Residue replacements in an antibody Fv against a Vibrio nigripulchritudo immunity protein

The target was the Immunity MXAN-0049 protein domain-containing protein of Vibrio nigripulchritudo.

Target sequence: MYFELQEYYHRDVFFVYSESNTIDYIDALDGSIPGDTELSYEVDELDIKVSDYDLLPTLGLPLVSRRFLVQCQDLIGREIAVFPVTIQDKKGRKNRLFSAMFVLNSFECVDRERSVIKKKTYRTGTQILRITQLFLNTSCIGKASIFRVTESPNKTLVTEGFKNRCTGLKGFYFTEVDQ

Starting Fv, numbered sequentially along each chain: VH: QVQLVQSGAEVKKPGSSVKVSCKASGGPIKKLAISWVRQAPGQGLEWMGWILPLFSATNYAQKFQGRVIITADESSNTAYMELNSLKSEDTAVYYCAKVFALYNFDTDIINIRKLDIWGQGTMVTVSS VL: DIVLTQTPLSLPVSLGDQASISCRSSQSSVDSQGDSIFHWYLQKPGQSPKLLIYKASNRFSGVPDRFSGSGSGTDFTLKISRVEAEDLGVYFCSQTDSDGSTTFGAGTKLELK

The predicted pose of the binder on its target:
Amino acid sequence: MYFELQEYYHRDVFFVYSESNTIDYIDALDGSIPGDTELSYEVDELDIKVSDYDLLPTLGLPLVSRRFLVQCQDLIGREIAVFPVTIQDKKGRKNRLFSAMFVLNSFECVDRERSVIKKKTYRTGTQILRITQLFLNTSCIGKASIFRVTESPNKTLVTEGFKNRCTGLKGFYFTEVDQ
Amino acid sequence: QVQLVQSGAEVKKPGSSVKVSCKASGGPIKKLAISWVRQAPGQGLEWMGWILPLFSATNYAQKFQGRVIITADESSNTAYMELNSLKSEDTAVYYCAKVFALYNFDTDIINIRKLDIWGQGTMVTVSS
Amino acid sequence: DIVLTQTPLSLPVSLGDQASISCRSSQSSVDSQGDSIFHWYLQKPGQSPKLLIYKASNRFSGVPDRFSGSGSGTDFTLKISRVEAEDLGVYFCSQTDSDGSTTFGAGTKLELK
Repeated sequence: MYFELQEYYHRDVFFVYSESNTIDYIDALDGSIPGDTELSYEVDELDIKVSDYDLLPTLGLPLVSRRFLVQCQDLIGREIAVFPVTIQDKKGRKNRLFSAMFVLNSFECVDRERSVIKKKTYRTGTQILRITQLFLNTSCIGKASIFRVTESPNKTLVTEGFKNRCTGLKGFYFTEVDQ
Repeated sequence: QVQLVQSGAEVKKPGSSVKVSCKASGGPIKKLAISWVRQAPGQGLEWMGWILPLFSATNYAQKFQGRVIITADESSNTAYMELNSLKSEDTAVYYCAKVFALYNFDTDIINIRKLDIWGQGTMVTVSS
Repeated sequence: DIVLTQTPLSLPVSLGDQASISCRSSQSSVDSQGDSIFHWYLQKPGQSPKLLIYKASNRFSGVPDRFSGSGSGTDFTLKISRVEAEDLGVYFCSQTDSDGSTTFGAGTKLELK
């Protein structure tokens, strides 16, 4: 049984991969990040509740707490890579208690016959195909607790075992994926 | 570091087309966002459009609507800008530039930002 | 349609002078997340434009600290604390709206008296 990993936050905001990074956004999402790189993220306001969370909503790699990393320590270097992060708000306040997580495994696991794919039209008339209902081809999924969908790289899937690791952590939301 | 190298100068007649190339090095073109900007002699800069090759997504300035086609070819690591139905006022230096872009297509967010690395420019002269 | 109005169009200076260039936008220059989408570029004679300042006030990599950007909303300023010979050229302000459409100002030519 597989679940889509999603974020929950008490405000409708994103922690945004900063333009100050020397690594481009698309390279960061692909994991093309030198091992000694510190990444920068931005948000409108670092409120007092931010440190209660273990997963933050991002435009970029997911941001995870130290509590999450302790619970997933056996996965570091094997299924996830982590990078130090500084979050800065518009008043110049900084938070260094989160890390960017890159999910190392990626599988071509979309059942193209059953999945619902729709056209998204942009103002220029350009059309992009989107998966609006995902059905999995589980025969293509290797051994992993957490992995990316190669056909849709913004989607991160997890096993039930991984979901259970996140019990008691804040900011995680899991949606069951059809098989 | 990414570098952008453009094709050589061209002389064209009114009514014809030009296709300017922009070859990337230091990274795959599919992982770049590319914008095209032109500059007529003695004039300022004029944005023409952008492409996100990974998604085959493009956006064109209204002025060039129906005349410009921006593409990218992964095998040659090259972006292209084709301008059709050329007029004398299309005489300009044409630049490609790398764009910083943020996106999440699951949430329909696309943010196009600064143009941080520019090609050397391609002079296109349209004369009878 | 966004219009960027640069002032002045020509700025004669002596080396070592302070310089100030203004840019006014016809529409607010922040995106839906409150981030500034306003930038400054320098084009030296015979060269392509180069990024100087992004998001109104952030110096791009390798840009000397004598360059500073400021402003918000519709009014933006680029300052050079001590003009050097390599600073001569045409300065363009730029604004990007929510669909990635980009507008440039007409340019300000920084030149020796």

All structures and effects on binding are a model's predictions, plausible at best, and none was measured.

1. The first design combined VH N59H and VH F100K. N59, in CDR-H2, had rested on target T124, and F100, in CDR-H3, on target Y17 and E19. Predicted affinity fell sharply. The complex could not be placed reliably, so contacts offered no explanation, although losing the aromatic ring beside Y17 may have contributed.

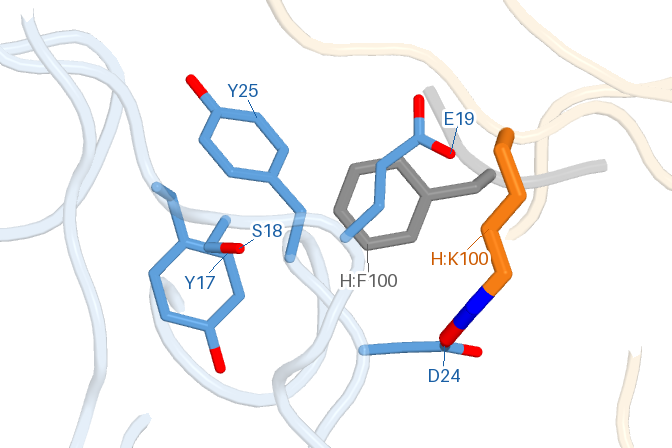
VH F100K near target Y17, E19 and Y25, with the old side chain gray, the new one orange and target residues blue. The close-ups each come from a single predicted structure, whose polar contacts are dashed; only those that persist from model to model count as bonds in the text.

2. VH L102F altered a CDR-H3 leucine lying against target Y17 and Y25, while VL Q33D altered a CDR-L1 glutamine touching target V16. The pair was predicted to weaken binding greatly, and no dependable structure emerged. Added bulk or a charge beside the nonpolar valine could have been responsible.

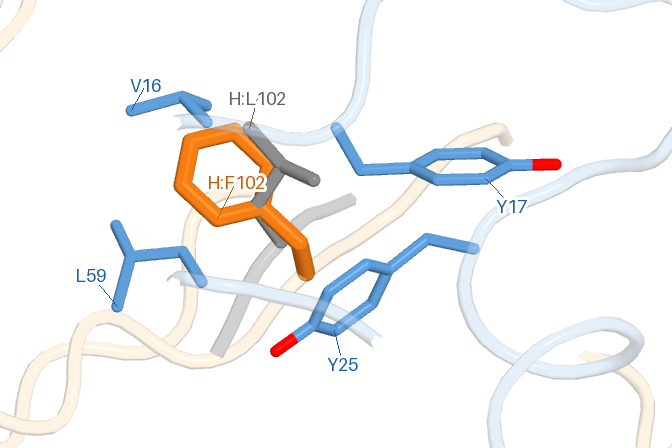
VH L102F among target V16, Y17, Y25 and L59.

3. In CDR-H3, VH D108H replaced a salt-bridge partner of target K120, and VH I109L a residue contacting target F14 and L59. This design underperformed in silico. H108 lay against target K120, Y122 and R130 without the salt bridge, while L109 found no lasting partner. Either loss might have mattered.

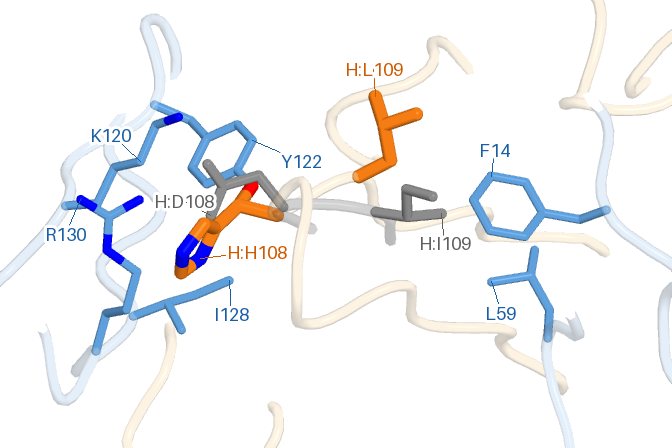
VH D108H and I109L with target F14, L59, K120, Y122 and R130.

4. VH N104D changed a CDR-H3 asparagine that only grazed target Y25, L59 and N154. The modelled interaction got weaker. D104 hydrogen-bonded to N154 but also pressed against L59, and the cost of holding a charge beside leucine perhaps outweighed the new bond.

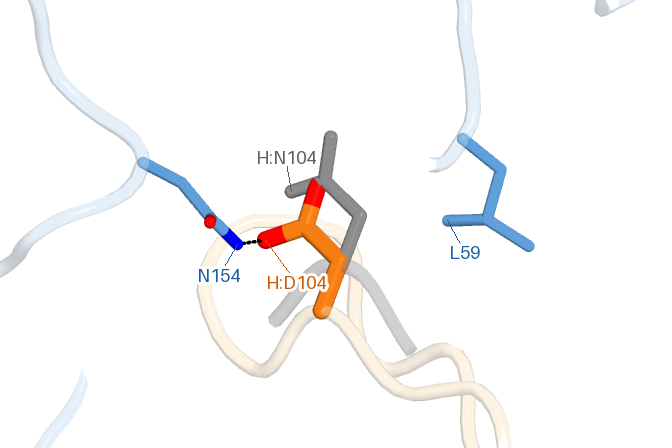
VH N104D beside target L59 and N154.

5. VH D108Q, made alone, replaced the aspartate paired with target K120. It was expected to reduce affinity. Glutamine hydrogen-bonded to target K120 and Y122, but neutral bonds apparently could not substitute for the ion pair, consistent with the histidine design.

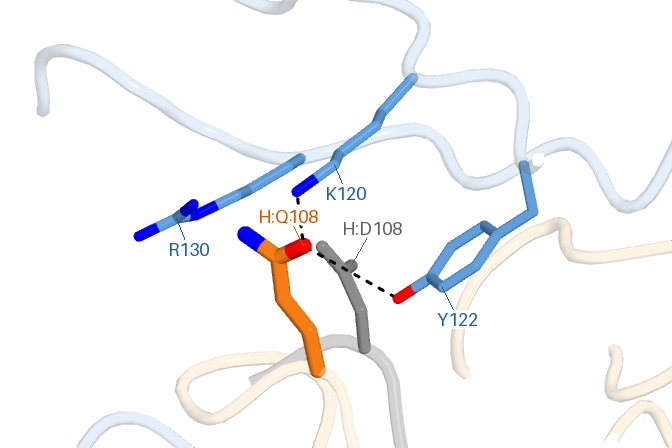
VH D108Q with target K120, Y122 and R130.

6. VL Q33L changed the residue on target V16, and VL G100N a CDR-L3 glycine with no persistent target contact. Predicted affinity rose substantially, and this design became the baseline. L33 kept the V16 contact, while N100 remained unengaged. A better hydrophobic match to valine was a plausible reason, though neither replacement was tested alone.

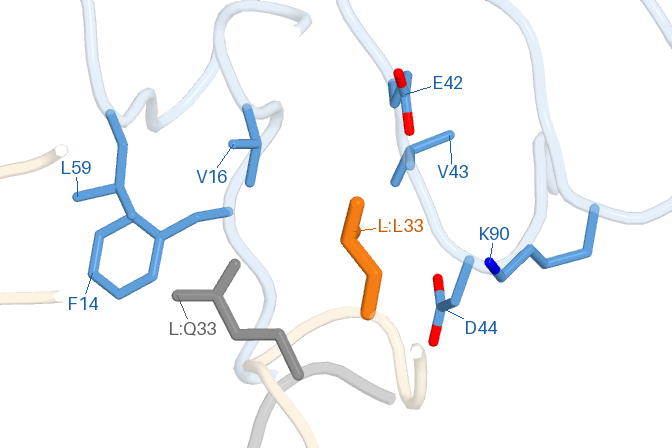
VL Q33L near target F14, V16, L59 and K90.

7. VH I110V shortened a CDR-H3 side chain that had no stable target contact in the new baseline. The design outperformed in silico and was carried forward. V110 likewise made none, but VH F100 gained contact with target S18, and VH Y103 stopped packing against target Y25 and I26. The benefit was presumably indirect, and these contacts did not clearly explain it.

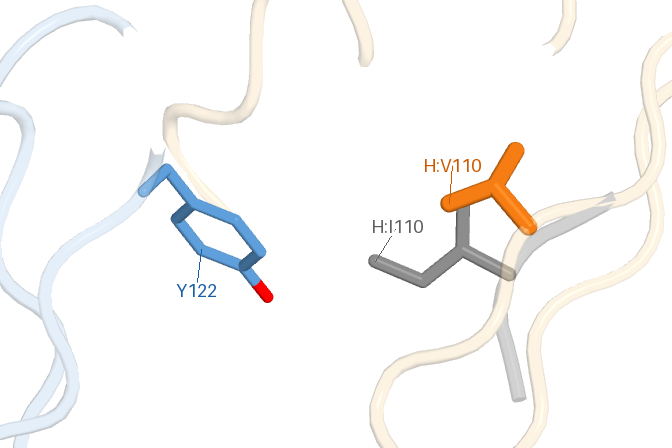
VH I110V near target Y122.

8. VH L54I changed a CDR-H2 leucine touching target I26, and VL G34L a CDR-L1 glycine whose backbone hydrogen-bonded to target K90. Together they were predicted to weaken binding. The Fv shifted on the target, I54 lost I26, and L34 met target V16 and L59 in place of K90. The new leucine may have crowded a site already occupied by VL L33.

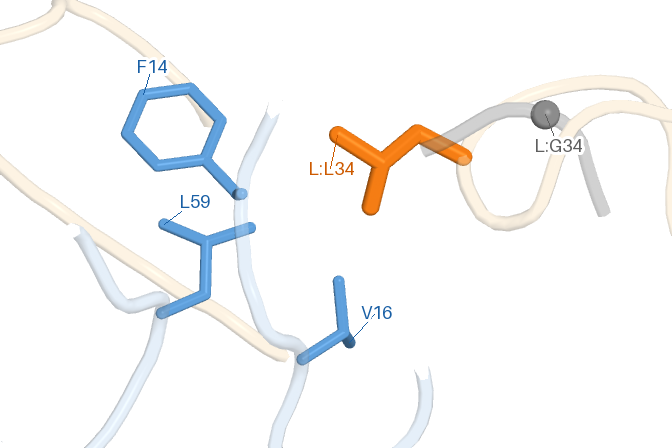
VL G34L with target F14, V16 and L59, the old binder superimposed on the new pose.

9. VH F55V replaced a CDR-H2 ring resting on target I26, while VH F100Y added a hydroxyl to the ring against target Y17, S18 and E19. Predicted affinity fell. V55 contacted target I128 instead, and Y100 exchanged Y17 and S18 for target Y25. As with lysine earlier, a more polar residue may have suited position 100 poorly.

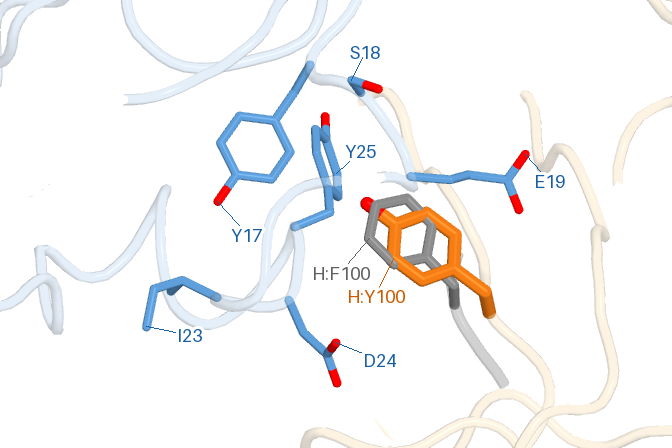
VH F100Y among target Y17, S18, E19 and Y25.

10. VH S56G and VH T58L changed CDR-H2, where the serine had brushed target T126 and the threonine had hydrogen-bonded to target T124. The modelled interaction got stronger, and both entered the baseline. G56 formed a backbone hydrogen bond to T124, while L58 leaned on T124 and made a backbone bond to target R123. The loop seemingly settled better against this segment.

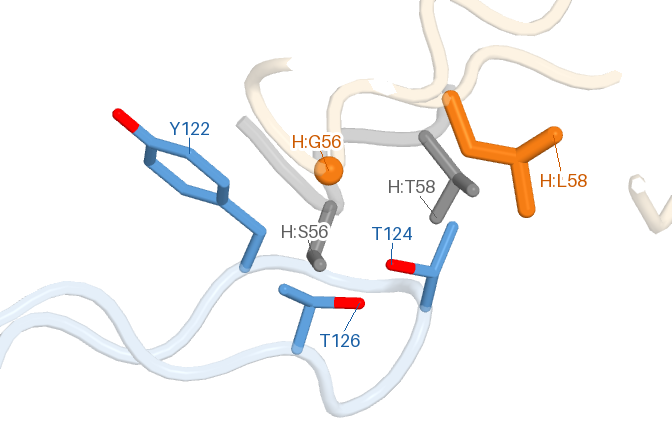
VH S56G and T58L beside target Y122, T124 and T126.

11. VH P28I replaced a CDR-H1 proline with no lasting target contact. Predicted affinity was essentially unchanged, and the baseline stood. Isoleucine also stayed clear of the target, which probably explained the tolerance, although some CDR-H2 contacts rearranged.

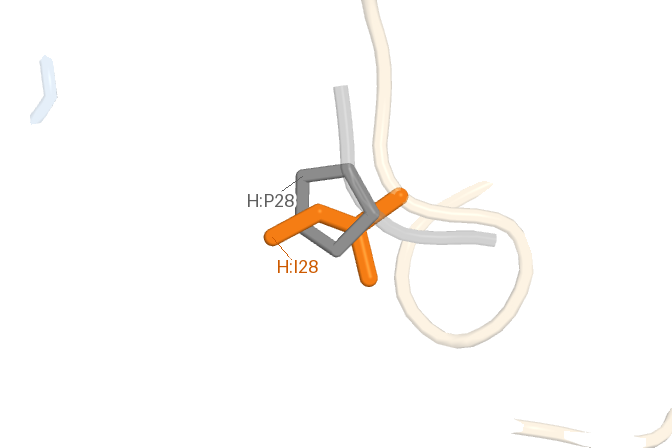
VH P28I, with no target residue close enough to be drawn.

12. VH F105W enlarged a CDR-H3 residue that touched target N154 and bonded through its backbone to target R130. Alongside it, VL L33E replaced the leucine on target V16 and L59. The design underperformed badly in silico. W105 reached target P153 but lost the R130 bond, while E33 lost L59 and gained a backbone bond to target K90. As in the second design, an acid beside V16 was suspect, though tryptophan could have shared the blame.

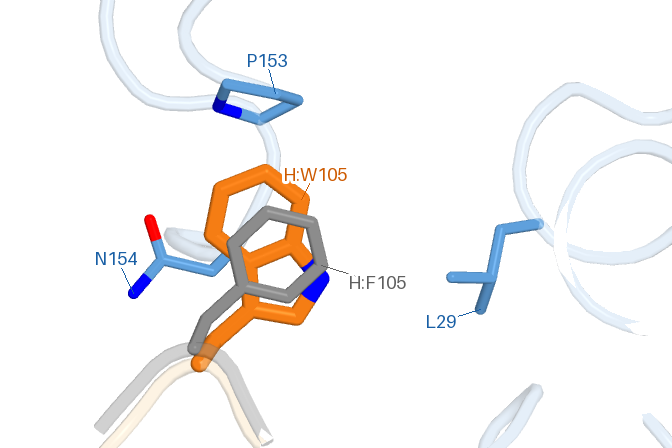
VH F105W near target L29, P153 and N154.

13. VH F55V, at the contact with target I26, was paired with VH G56L, at the backbone bond to target T124. The modelled interaction held about level, and neither was kept. Both contacts disappeared, and the new residues only skimmed the target around T126. These positions appeared tolerant, which hinted that F100Y had caused the decline in the ninth design.

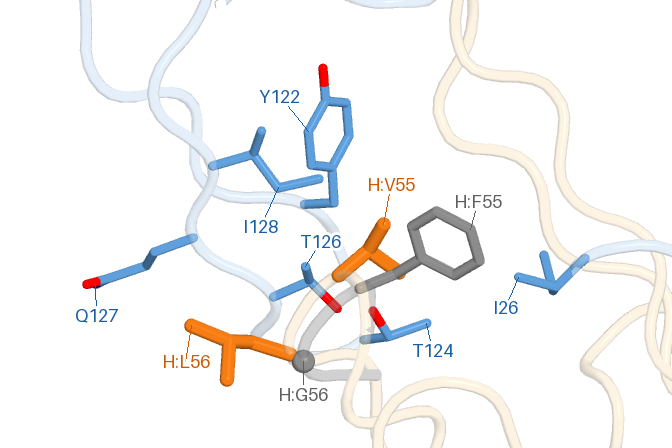
VH F55V and G56L with target I26, T124, T126 and I128.

14. VH F105H changed the residue engaging target R130 and N154, and VH K114T a CDR-H3 lysine that lay against and hydrogen-bonded to target E19. The combination was expected to reduce affinity markedly. H105 preserved its contacts, whereas T114 scarcely reached E19, and VL K55 also lost touch with it. A looser hold on this glutamate was a likely cause, although a cost from histidine could not be excluded.

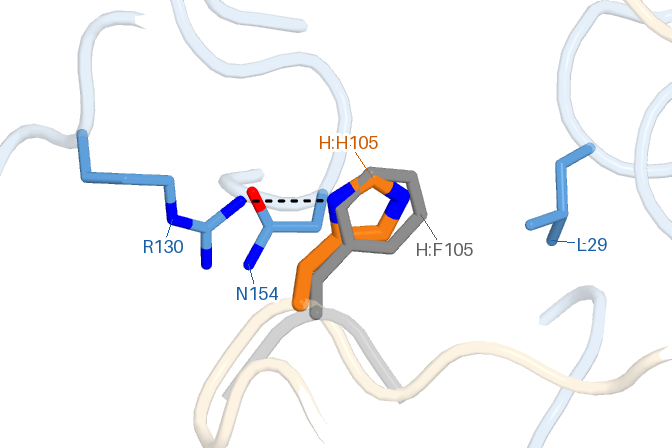
VH F105H near target L29, R130 and N154.

15. VH A57K lengthened a CDR-H2 residue that had only glancing contact with target Y122 and T124. It was predicted to strengthen binding and joined the baseline. K57 lay against Y122, while VH I51 gained target T124 and VH F105 gained target I128. Lysine's long, flexible chain probably covered the tyrosine ring as alanine could not.

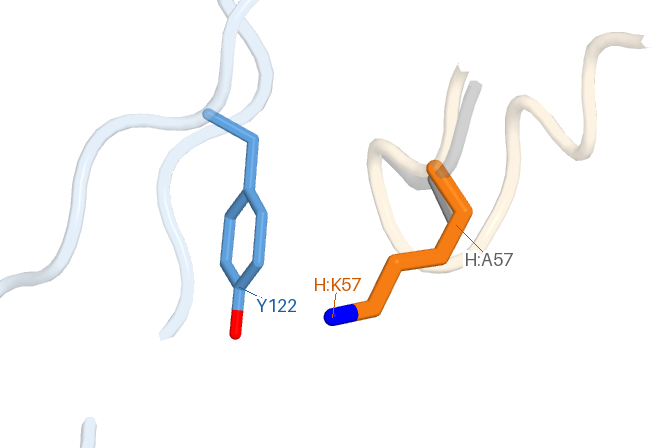
VH A57K beside target Y122.

16. VH K57Y replaced that lysine on target Y122. Predicted affinity fell, so the lysine was retained. Tyrosine made only marginal contact with Y122, and VH F105 lost its packing against target I128 and R130. Size alone seemed insufficient, and lysine's flexibility or charge may have been needed.

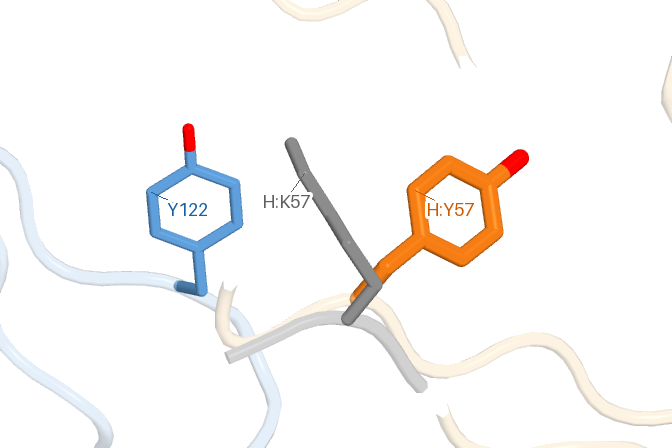
VH K57Y beside target Y122.

The best design overall was the fifteenth, carrying VH S56G, A57K, T58L and I110V with VL Q33L and G100N. It far outperformed the starting Fv in silico, with a confidently modelled interface.

Final sequence: VH: QVQLVQSGAEVKKPGSSVKVSCKASGGPIKKLAISWVRQAPGQGLEWMGWILPLFGKLNYAQKFQGRVIITADESSNTAYMELNSLKSEDTAVYYCAKVFALYNFDTDIVNIRKLDIWGQGTMVTVSS VL: DIVLTQTPLSLPVSLGDQASISCRSSQSSVDSLGDSIFHWYLQKPGQSPKLLIYKASNRFSGVPDRFSGSGSGTDFTLKISRVEAEDLGVYFCSQTDSDNSTTFGAGTKLELK

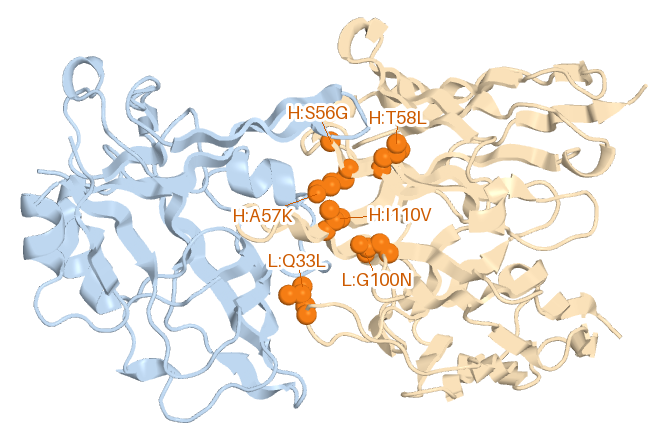
The final complex, with the target pale blue, the binder pale orange and side chains differing from the start as orange spheres.

Taken together, the predictions favored leucine at VL 33 against target V16 and L59, phenylalanine at VH 100 against target Y17 to E19, and the original VH L102 and F105 in CDR-H3. They also favored complementary charge, with aspartate at VH 108 facing target K120 and R130, and lysine at VH 114 beside target E19. Along target Y122 to T124, the preferred residues were lysine at VH 57 and leucine at VH 58, while VH 28, 55 and 56 appeared permissive. The changes to avoid were acids beside target V16 or L59, loss of the VH 108 charge, tyrosine at VH 57 and probably bulk at VL 34. Only the preferences at VH 57, 104, 108 and the smaller valine at VH 110 rested on single replacements, and the others were inferred from pairs.